Mutations in an antibody Fv against a Pleosporales SH3 domain-containing protein

The starting design was an antibody Fv set against an SH3 domain-containing protein from Pleosporales, with both chains touching the target.

Target: MSNTPRRPRLQPRPIRVKAIHAFSAQRSSELSLSPGDEIVVCEINEIGWTFGRCLANGRSGWFPITYTEDVGVEMTLERL

Starting design: VH: EVQLVQSGAEVKKPGESLKISCKGSGYTFTNHGIGWVRQMPGKGLEWMGIIYPLASVTRYSPSFQGQVTISADKSISTAYLQWSSLKASDTAMYYCAREENLGRGFGFWGQGTLVTVSS VL: DIVMTQSPDSLAVSLGERATINCKSSQSLFRLVLNKNLLAWYQQKPGQPPKLLIYWASKRASGVPDRFSGSGSGTDFTLTISSLQAEDVAVYYCQQSLKTPFTFGQGTKVEIK

Predicted starting complex, target first:
């Protein structure tokens, strides 16, 4: 699989959140959280289930957004 | 229709234990946190803590940490607030409230449970 | 903990006049991932549980009359009742829902002058 880098865009990066509660995935579609994990947020549904990728282990899945807080301010000008 | 129905009023003596309940209906219980709020006679609202029933995560206000236990039974859609040893200063109205998702505050409230603790 | 401070503690307003209540938080209430200020306003009448009026600082909850509006961002927020009605006599509370403990303001009692 090719992993050729693109020239960085000047656009804002996707928003990251940090887990503040543990969450154990109960389905293969879910992402387990340990407090302190940082997750790049891709999508949030209307009831607060959130799809994202954990930076520490590269795994992706759904987790509850309420178990997280914003990571310190990034150079992000747009929001999800 | 979403409803939170609390257990009835209690009259207790200092040192007694108590567990009051909040039964949710009309929604998927594990999709929302249930918070507990104290209102002492003639006073404002004090947030005590919350349970997220999905993973049984609890968070307490520092003022209530170690003073009460918040729990839930998902099988009967019920949250609980309990004391192991009541004090006269625990005399108050206690509300449960459902946290709305996405930071929308607390949209549904129980009717309140009056707890009176006197010698 | 995020401290929520309301002003004034009480106010008296003539029927049909504007009532304005301020709420200040000790930290910004903005949640970037949601793009919202996580500030709510509640009304509580004697003998009743609180009722949610406003969430996300400015969004009216279902069934709340148009005379209630919320504004502000960051740390400074305002509830406005554009034309006070007799049934609006109550205590009003702000609350943040950014970080536990989800603290309330001390309340503002609104009365008819």

Heavy CDR-H2 lay over the target's His21, Phe23, Trp49 and Tyr67, CDR-H3 met Glu46 and Ile47, and light CDR-L1 reached Ile15 and the strand from Thr68 to Asp70. Binder residues are marked heavy or light, and all others are the target's. Numbering is sequential along each chain, not by an antibody scheme. All structures and effects on binding were computed, not measured. Each candidate was made from, and compared with, the best design so far.

Candidate 1. Heavy p.Arg59Asn/p.Gly103Phe replaced an arginine lying against His21 and a CDR-H3 glycine without steady contact. Predicted affinity exceeded the starting design's, and both mutations were kept. Heavy Asn59 still touched His21, while heavy Phe103 met Ile65 and Thr66. This added nonpolar contact may have outweighed a lost hydrogen bond from heavy Asn101 to Ile47.

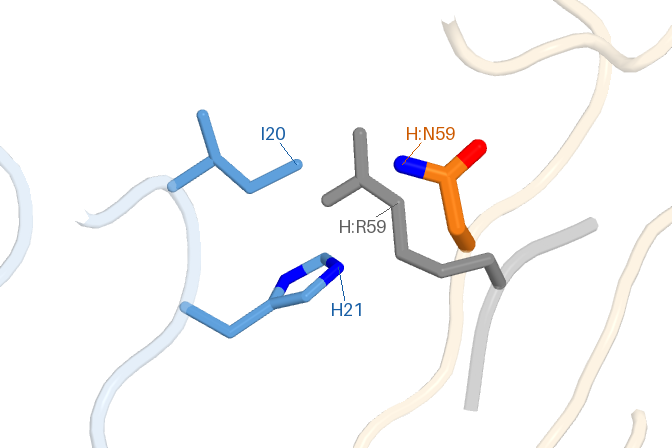
Heavy p.Arg59Asn near Ile20 and His21, with the old side chain gray, the new one orange and target residues blue. These views use one predicted model apiece and draw its polar contacts as dashes; a bond that most other predictions lack is treated as absent in the text.

Candidate 2. Heavy p.Val57Pro/light p.Val33Ser changed one valine touching His21 and Tyr67, and another among Ile15, Val17, Val41 and Ile44. The binder was predicted to bind more strongly, and both were carried forward. Heavy Pro57 kept its neighbors, possibly stiffening the loop, and heavy Asn59 gained a hydrogen bond to His21. Light Ser33 traded nonpolar contacts for a side-chain hydrogen bond to Asp70, alongside its existing backbone bond.

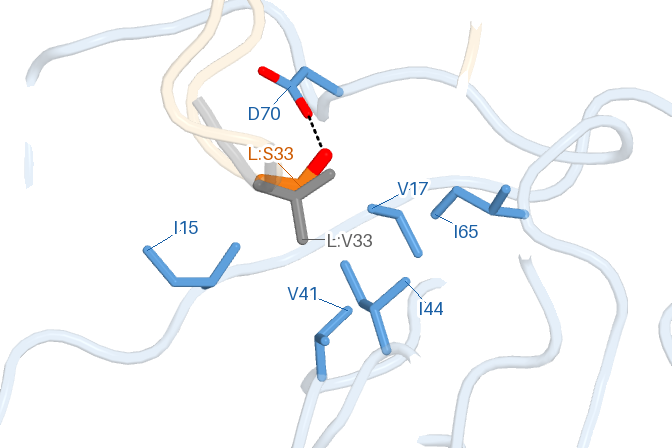
Light p.Val33Ser near Ile15, Val17, Val41, Ile44 and Asp70.

Candidate 3. Heavy p.Ala55Gln/p.Glu99Leu altered an alanine against Tyr67 and a glutamate grazing Thr66. The pair was a predicted improvement for binding and was retained. Heavy Gln55 kept the backbone bond to Tyr67, reached Phe23 and hydrogen-bonded to the Ser24 backbone. That longer polar reach seemed the likelier cause, since heavy Leu99 remained peripheral.

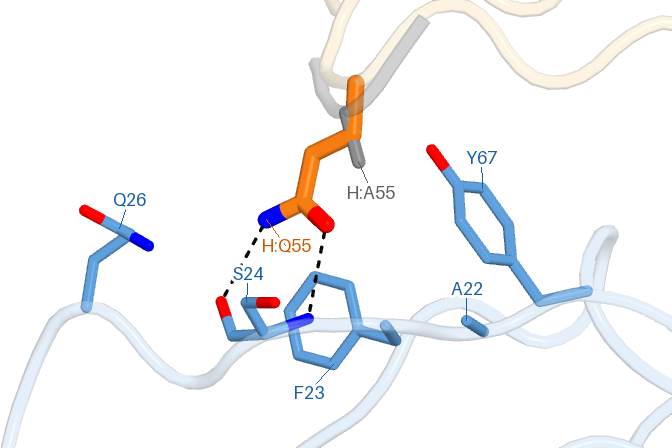
Heavy p.Ala55Gln near Phe23, Ser24 and Tyr67.

Candidate 4. Heavy p.Pro57Leu/light p.Arg31Lys replaced the proline against His21 and Tyr67, and an arginine bonded to Thr68 and Asp70. The computed effect was unfavorable. Heavy Leu57 kept both contacts, while light Lys31 held the Asp70 salt bridge but lost both Thr68 hydrogen bonds. Either those bonds or proline's rigidity could have mattered.

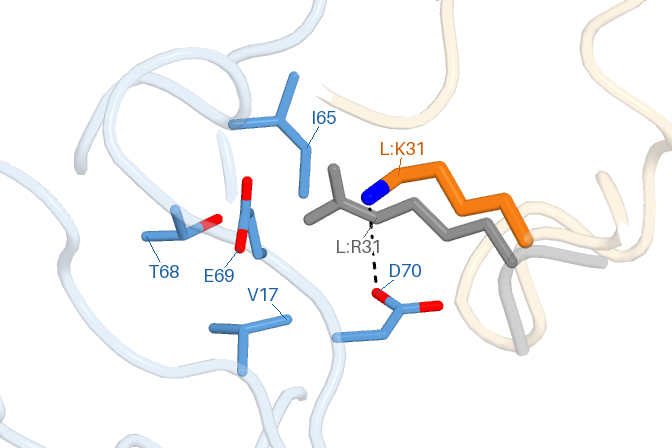
Light p.Arg31Lys near Thr68, Glu69 and Asp70.

Candidate 5. Heavy p.Pro57Leu/light p.Leu32Phe changed the same proline and a leucine resting on Ile15. Predicted affinity trailed far behind the best design so far. Light Phe32 left Ile15 for Val73, and heavy Asn59 lost its His21 bond. Suspicion fell on the proline mutation, shared with the previous candidate.

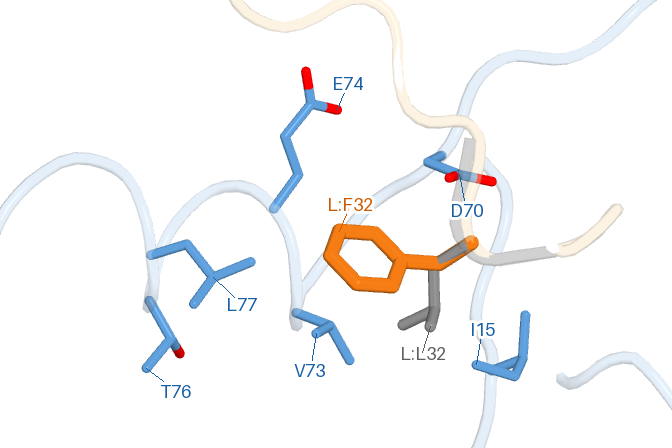
Light p.Leu32Phe near Ile15, Asp70 and Val73.

Candidate 6. Heavy p.Leu102Phe/light p.Leu32Asp replaced leucines touching Glu46 and Ile15, respectively. Modelled binding was much weaker. Heavy Phe102 spread over Ile44, Glu46, Ile47 and Gly48, but light Asp32 lost Ile15 and put a negative charge beside Asp70. Repulsion plausibly outweighed any benefit from the extra contact.

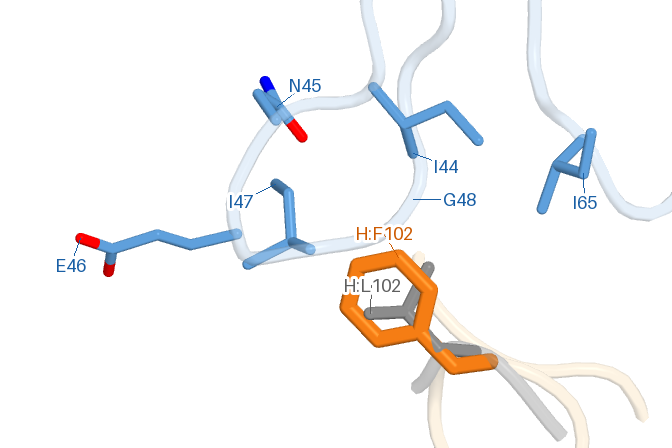
Heavy p.Leu102Phe near Ile44, Glu46, Ile47 and Gly48.

Candidate 7. Heavy p.Gln55His/light p.Leu98Asn changed the glutamine bridging Ser24 and Tyr67, and a CDR-L3 leucine brushing Glu69. This was a predicted setback. Heavy His55 kept Phe23 and the Ser24 bond but lost the backbone bond to Tyr67, perhaps because its ring fitted less flexibly. Light Asn98 stayed marginal, and its neighbors' new Glu69 contacts evidently did not compensate.

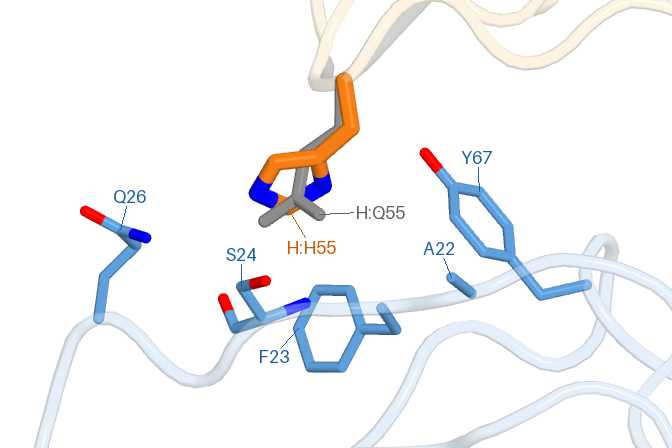
Heavy p.Gln55His near Phe23, Ser24 and Tyr67.

Candidate 8. Heavy p.Tyr52Val/p.Leu102Tyr replaced a tyrosine touching His21, Thr66 and Tyr67, and the leucine beside Glu46. The computed effect was strongly unfavorable. No reliable pose emerged, so contacts could not explain it, though removing a central aromatic ring was a possible cause.

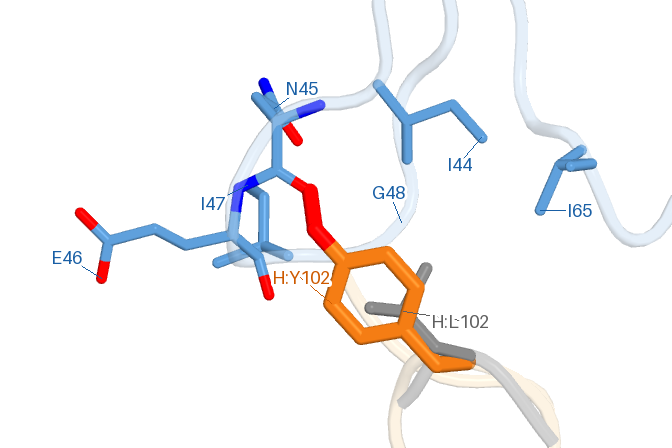
Heavy p.Leu102Tyr near Ile44, Glu46 and Ile47.

Candidate 9. Heavy p.Pro57Gly/light p.Leu32Arg altered the proline against His21 and Tyr67, and the leucine on Ile15. Expected affinity fell far below the best design so far. Light Arg32 moved to Val73, heavy Gly57 only grazed His21, heavy Leu54 left Trp49, and heavy Gln55 lost both hydrogen bonds. Glycine may have loosened CDR-H2.

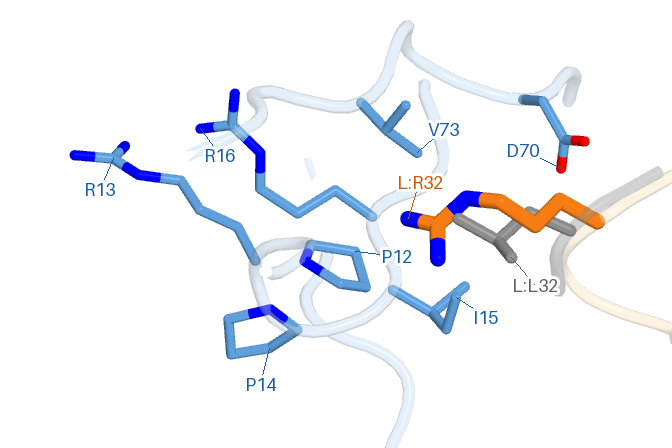
Light p.Leu32Arg near Ile15, Asp70 and Val73.

Candidate 10. Light p.Leu32Phe/p.Lys99Thr changed the leucine on Ile15 and a lysine salt-bridged to Glu69. The binder was predicted to bind about as strongly as before, and neither was adopted. Light Phe32 again met Val73, while light Thr99 hydrogen-bonded to Glu69. This suggested that phenylalanine alone had not caused candidate 5's drop.

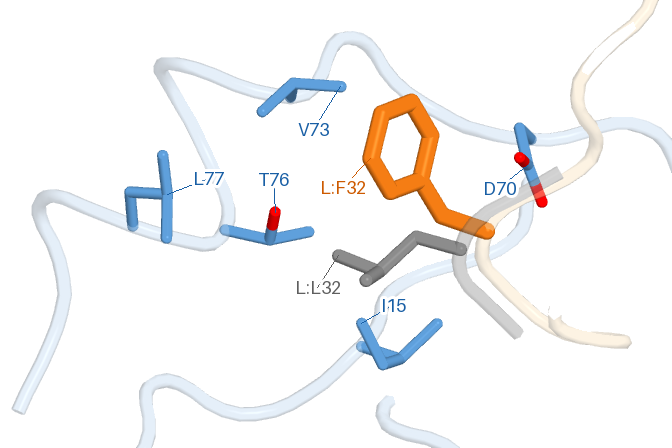
Light p.Leu32Phe near Ile15, Asp70 and Val73.

Candidate 11. Heavy p.Leu54Val/light p.Ser33Lys replaced a leucine against Trp49 and the serine bonded twice to Asp70. The pair was a large predicted setback. Heavy Val54 lost Trp49, probably being too short. Light Lys33 touched Ile15, Val41 and Ile44 and bonded to the Cys42 backbone, but gave up both Asp70 bonds.

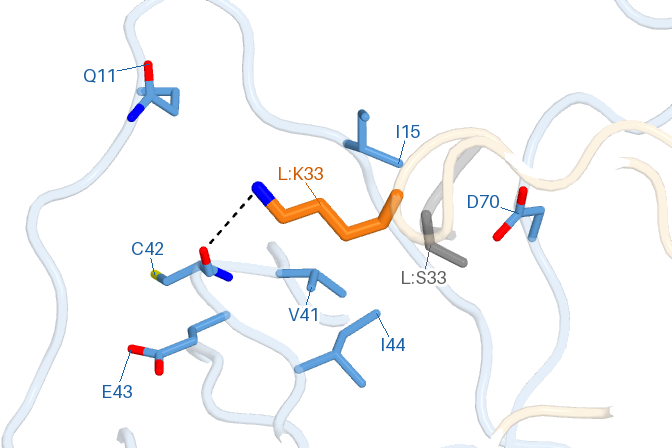
Light p.Ser33Lys near Ile15, Val41, Cys42, Ile44 and Asp70.

Candidate 12. Heavy p.Leu54Gly/p.Leu102Ser shrank the leucines touching Trp49 and Glu46. The modelled effect was unfavorable. Heavy Gly54 made no steady contact, heavy Ser102 bonded to the Gly48 backbone, and the pose shifted, with heavy Gln55 losing Phe23 and its Ser24 bond. The leucines' bulk may have helped seat the heavy chain.

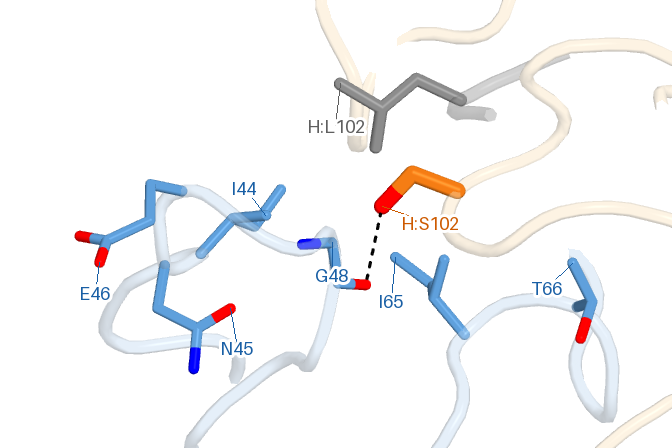
Heavy p.Leu102Ser near Glu46 and Gly48.

Candidate 13. Heavy p.Tyr52Arg/light p.Ser33Gly changed the tyrosine among His21, Thr66 and Tyr67, and the serine holding Asp70. Predicted affinity trailed the best design so far by a wide margin. Heavy Arg52 retained Thr66 and Tyr67 but not His21, and light Gly33 lost both Asp70 bonds. Either the missing ring or those bonds could have been responsible.

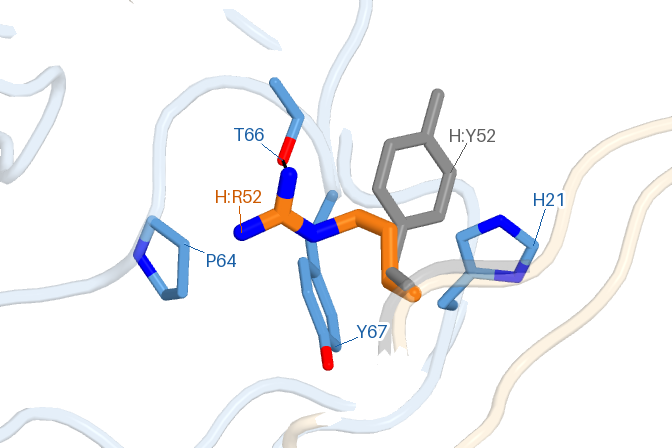
Heavy p.Tyr52Arg near His21, Thr66 and Tyr67.

Candidate 14. Heavy p.Tyr52Phe/light p.Leu32Tyr altered that same tyrosine and the leucine on Ile15. Computed binding was about as strong as before, and the pair was not kept. Heavy Phe52 lost His21 but held Thr66 and Tyr67, while light Tyr32 kept only its backbone bond to Asp70. Both lost contacts appeared dispensable.

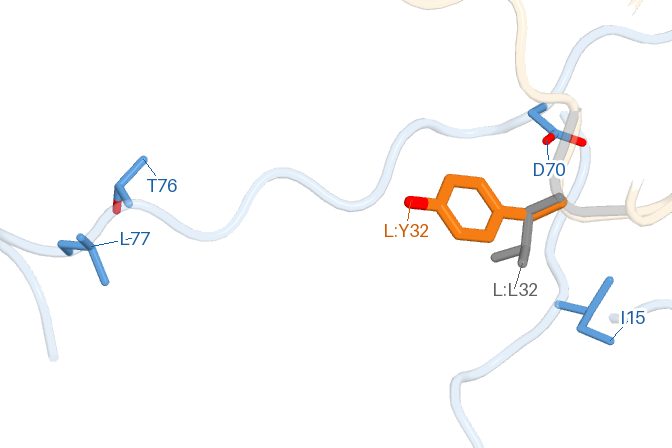
Light p.Leu32Tyr near Ile15 and Asp70.

Candidate 15. Heavy p.Tyr52Phe/p.Arg104Gln changed the tyrosine again, plus a CDR-H3 arginine without steady contact. This was predicted to be roughly neutral and was not adopted. Heavy Phe52 sat as before, and heavy Gln104 stayed unengaged. The ring, more than its hydroxyl, seemed to count at heavy position 52.

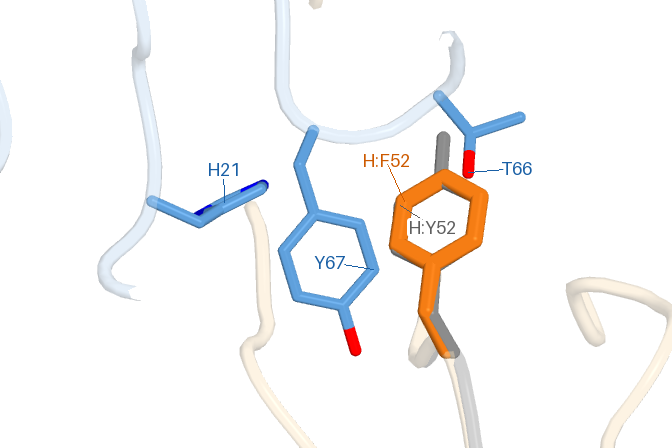
Heavy p.Tyr52Phe near His21, Thr66 and Tyr67.

Candidate 16. Heavy p.Asn59Ser/light p.Arg31Tyr replaced the asparagine bonded to His21 and the arginine bonded to Thr68 and Asp70. Little effect was predicted, and the best design so far stood. Heavy Ser59 preserved the His21 bond, while light Tyr31 merely rested against Asp70. The contacts did not explain this tolerance, which weakened the case for blaming the lost Thr68 bonds in candidate 4.

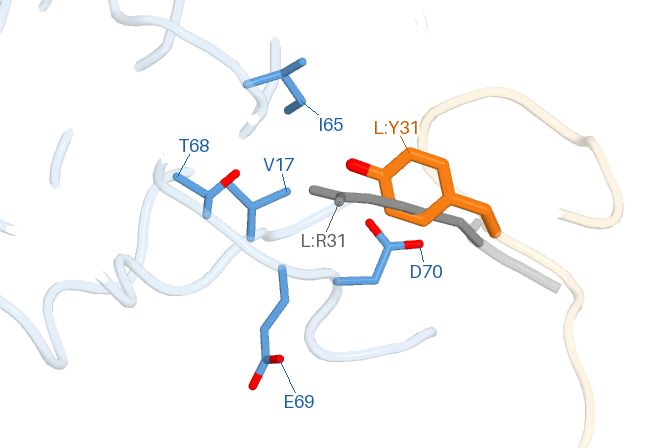
Light p.Arg31Tyr near Thr68, Glu69 and Asp70.

Candidate 17. Light p.Ser33Arg/p.Leu98Val changed the serine holding Asp70 and the leucine brushing Glu69. Predicted affinity trailed the best design so far. Light Val98 remained marginal. Light Arg33, like lysine earlier, reached Ile15, Val41, Cys42 and Ile44 but lost both Asp70 bonds, the likely cost.

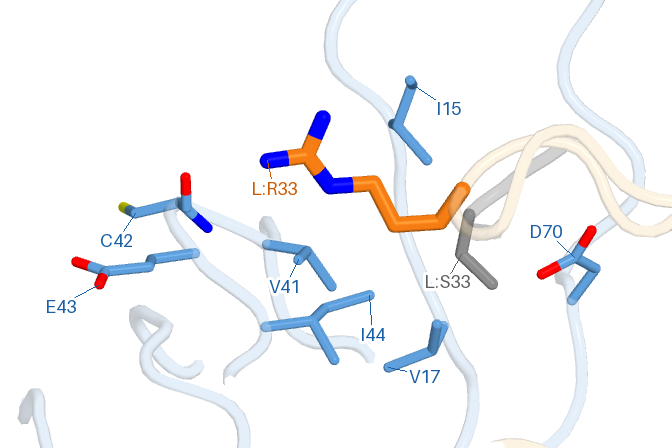
Light p.Ser33Arg near Ile15, Val41, Cys42, Ile44 and Asp70.

Candidate 18. Heavy p.Phe103Ile/light p.Arg31Glu replaced the phenylalanine on Thr66 and the arginine paired with Asp70. The binder was predicted to bind far more weakly. Its placement was too uncertain to assign contacts. Repulsion between light Glu31 and Glu69 or Asp70 was plausible, but could not be separated from losing the ring.

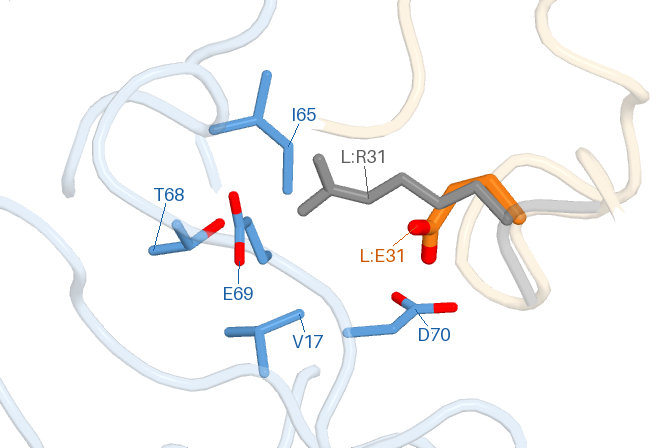
Light p.Arg31Glu, laid onto the earlier design's pose, near Thr68, Glu69 and Asp70.

Candidate 3 was the best overall, with a confidently modelled interface and far better predicted binding than the start. It carried heavy p.Ala55Gln/p.Val57Pro/p.Arg59Asn/p.Glu99Leu/p.Gly103Phe and light p.Val33Ser.

Final design: VH: EVQLVQSGAEVKKPGESLKISCKGSGYTFTNHGIGWVRQMPGKGLEWMGIIYPLQSPTNYSPSFQGQVTISADKSISTAYLQWSSLKASDTAMYYCARLENLFRGFGFWGQGTLVTVSS VL: DIVMTQSPDSLAVSLGERATINCKSSQSLFRLSLNKNLLAWYQQKPGQPPKLLIYWASKRASGVPDRFSGSGSGTDFTLTISSLQAEDVAVYYCQQSLKTPFTFGQGTKVEIK

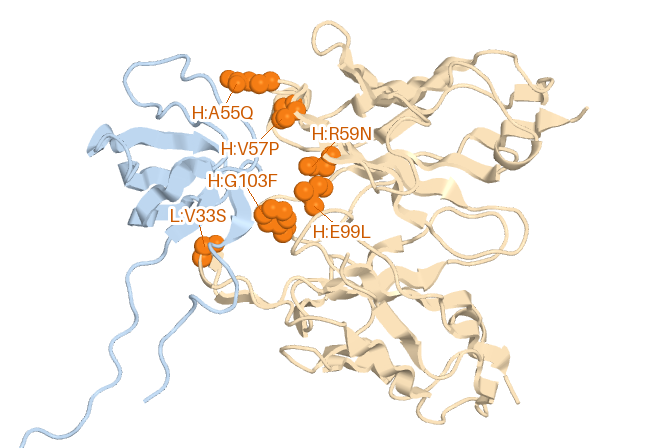
The final complex, target pale blue and binder pale orange, with side chains that differ from the start as orange spheres.

Because mutations came in pairs, single-position preferences remained inferences. On the heavy chain, the predictions favored an aromatic ring at 52 against Thr66 and Tyr67, leucine at 54 against Trp49, glutamine at 55 bridging Ser24 and Tyr67, proline at 57, and a small polar residue at 59 for His21. Heavy Leu102 and Phe103 were best left beside Glu46 and Thr66.

On the light chain, they favored serine at 33 bonded to Asp70, arginine or tyrosine at 31, and leucine or an aromatic residue at 32. They argued against acidic residues near Glu69 and Asp70, glycine or long basic side chains at light 33, and shrinking heavy Leu54 or replacing heavy Pro57. Extra contacts alone did not ensure better predicted binding.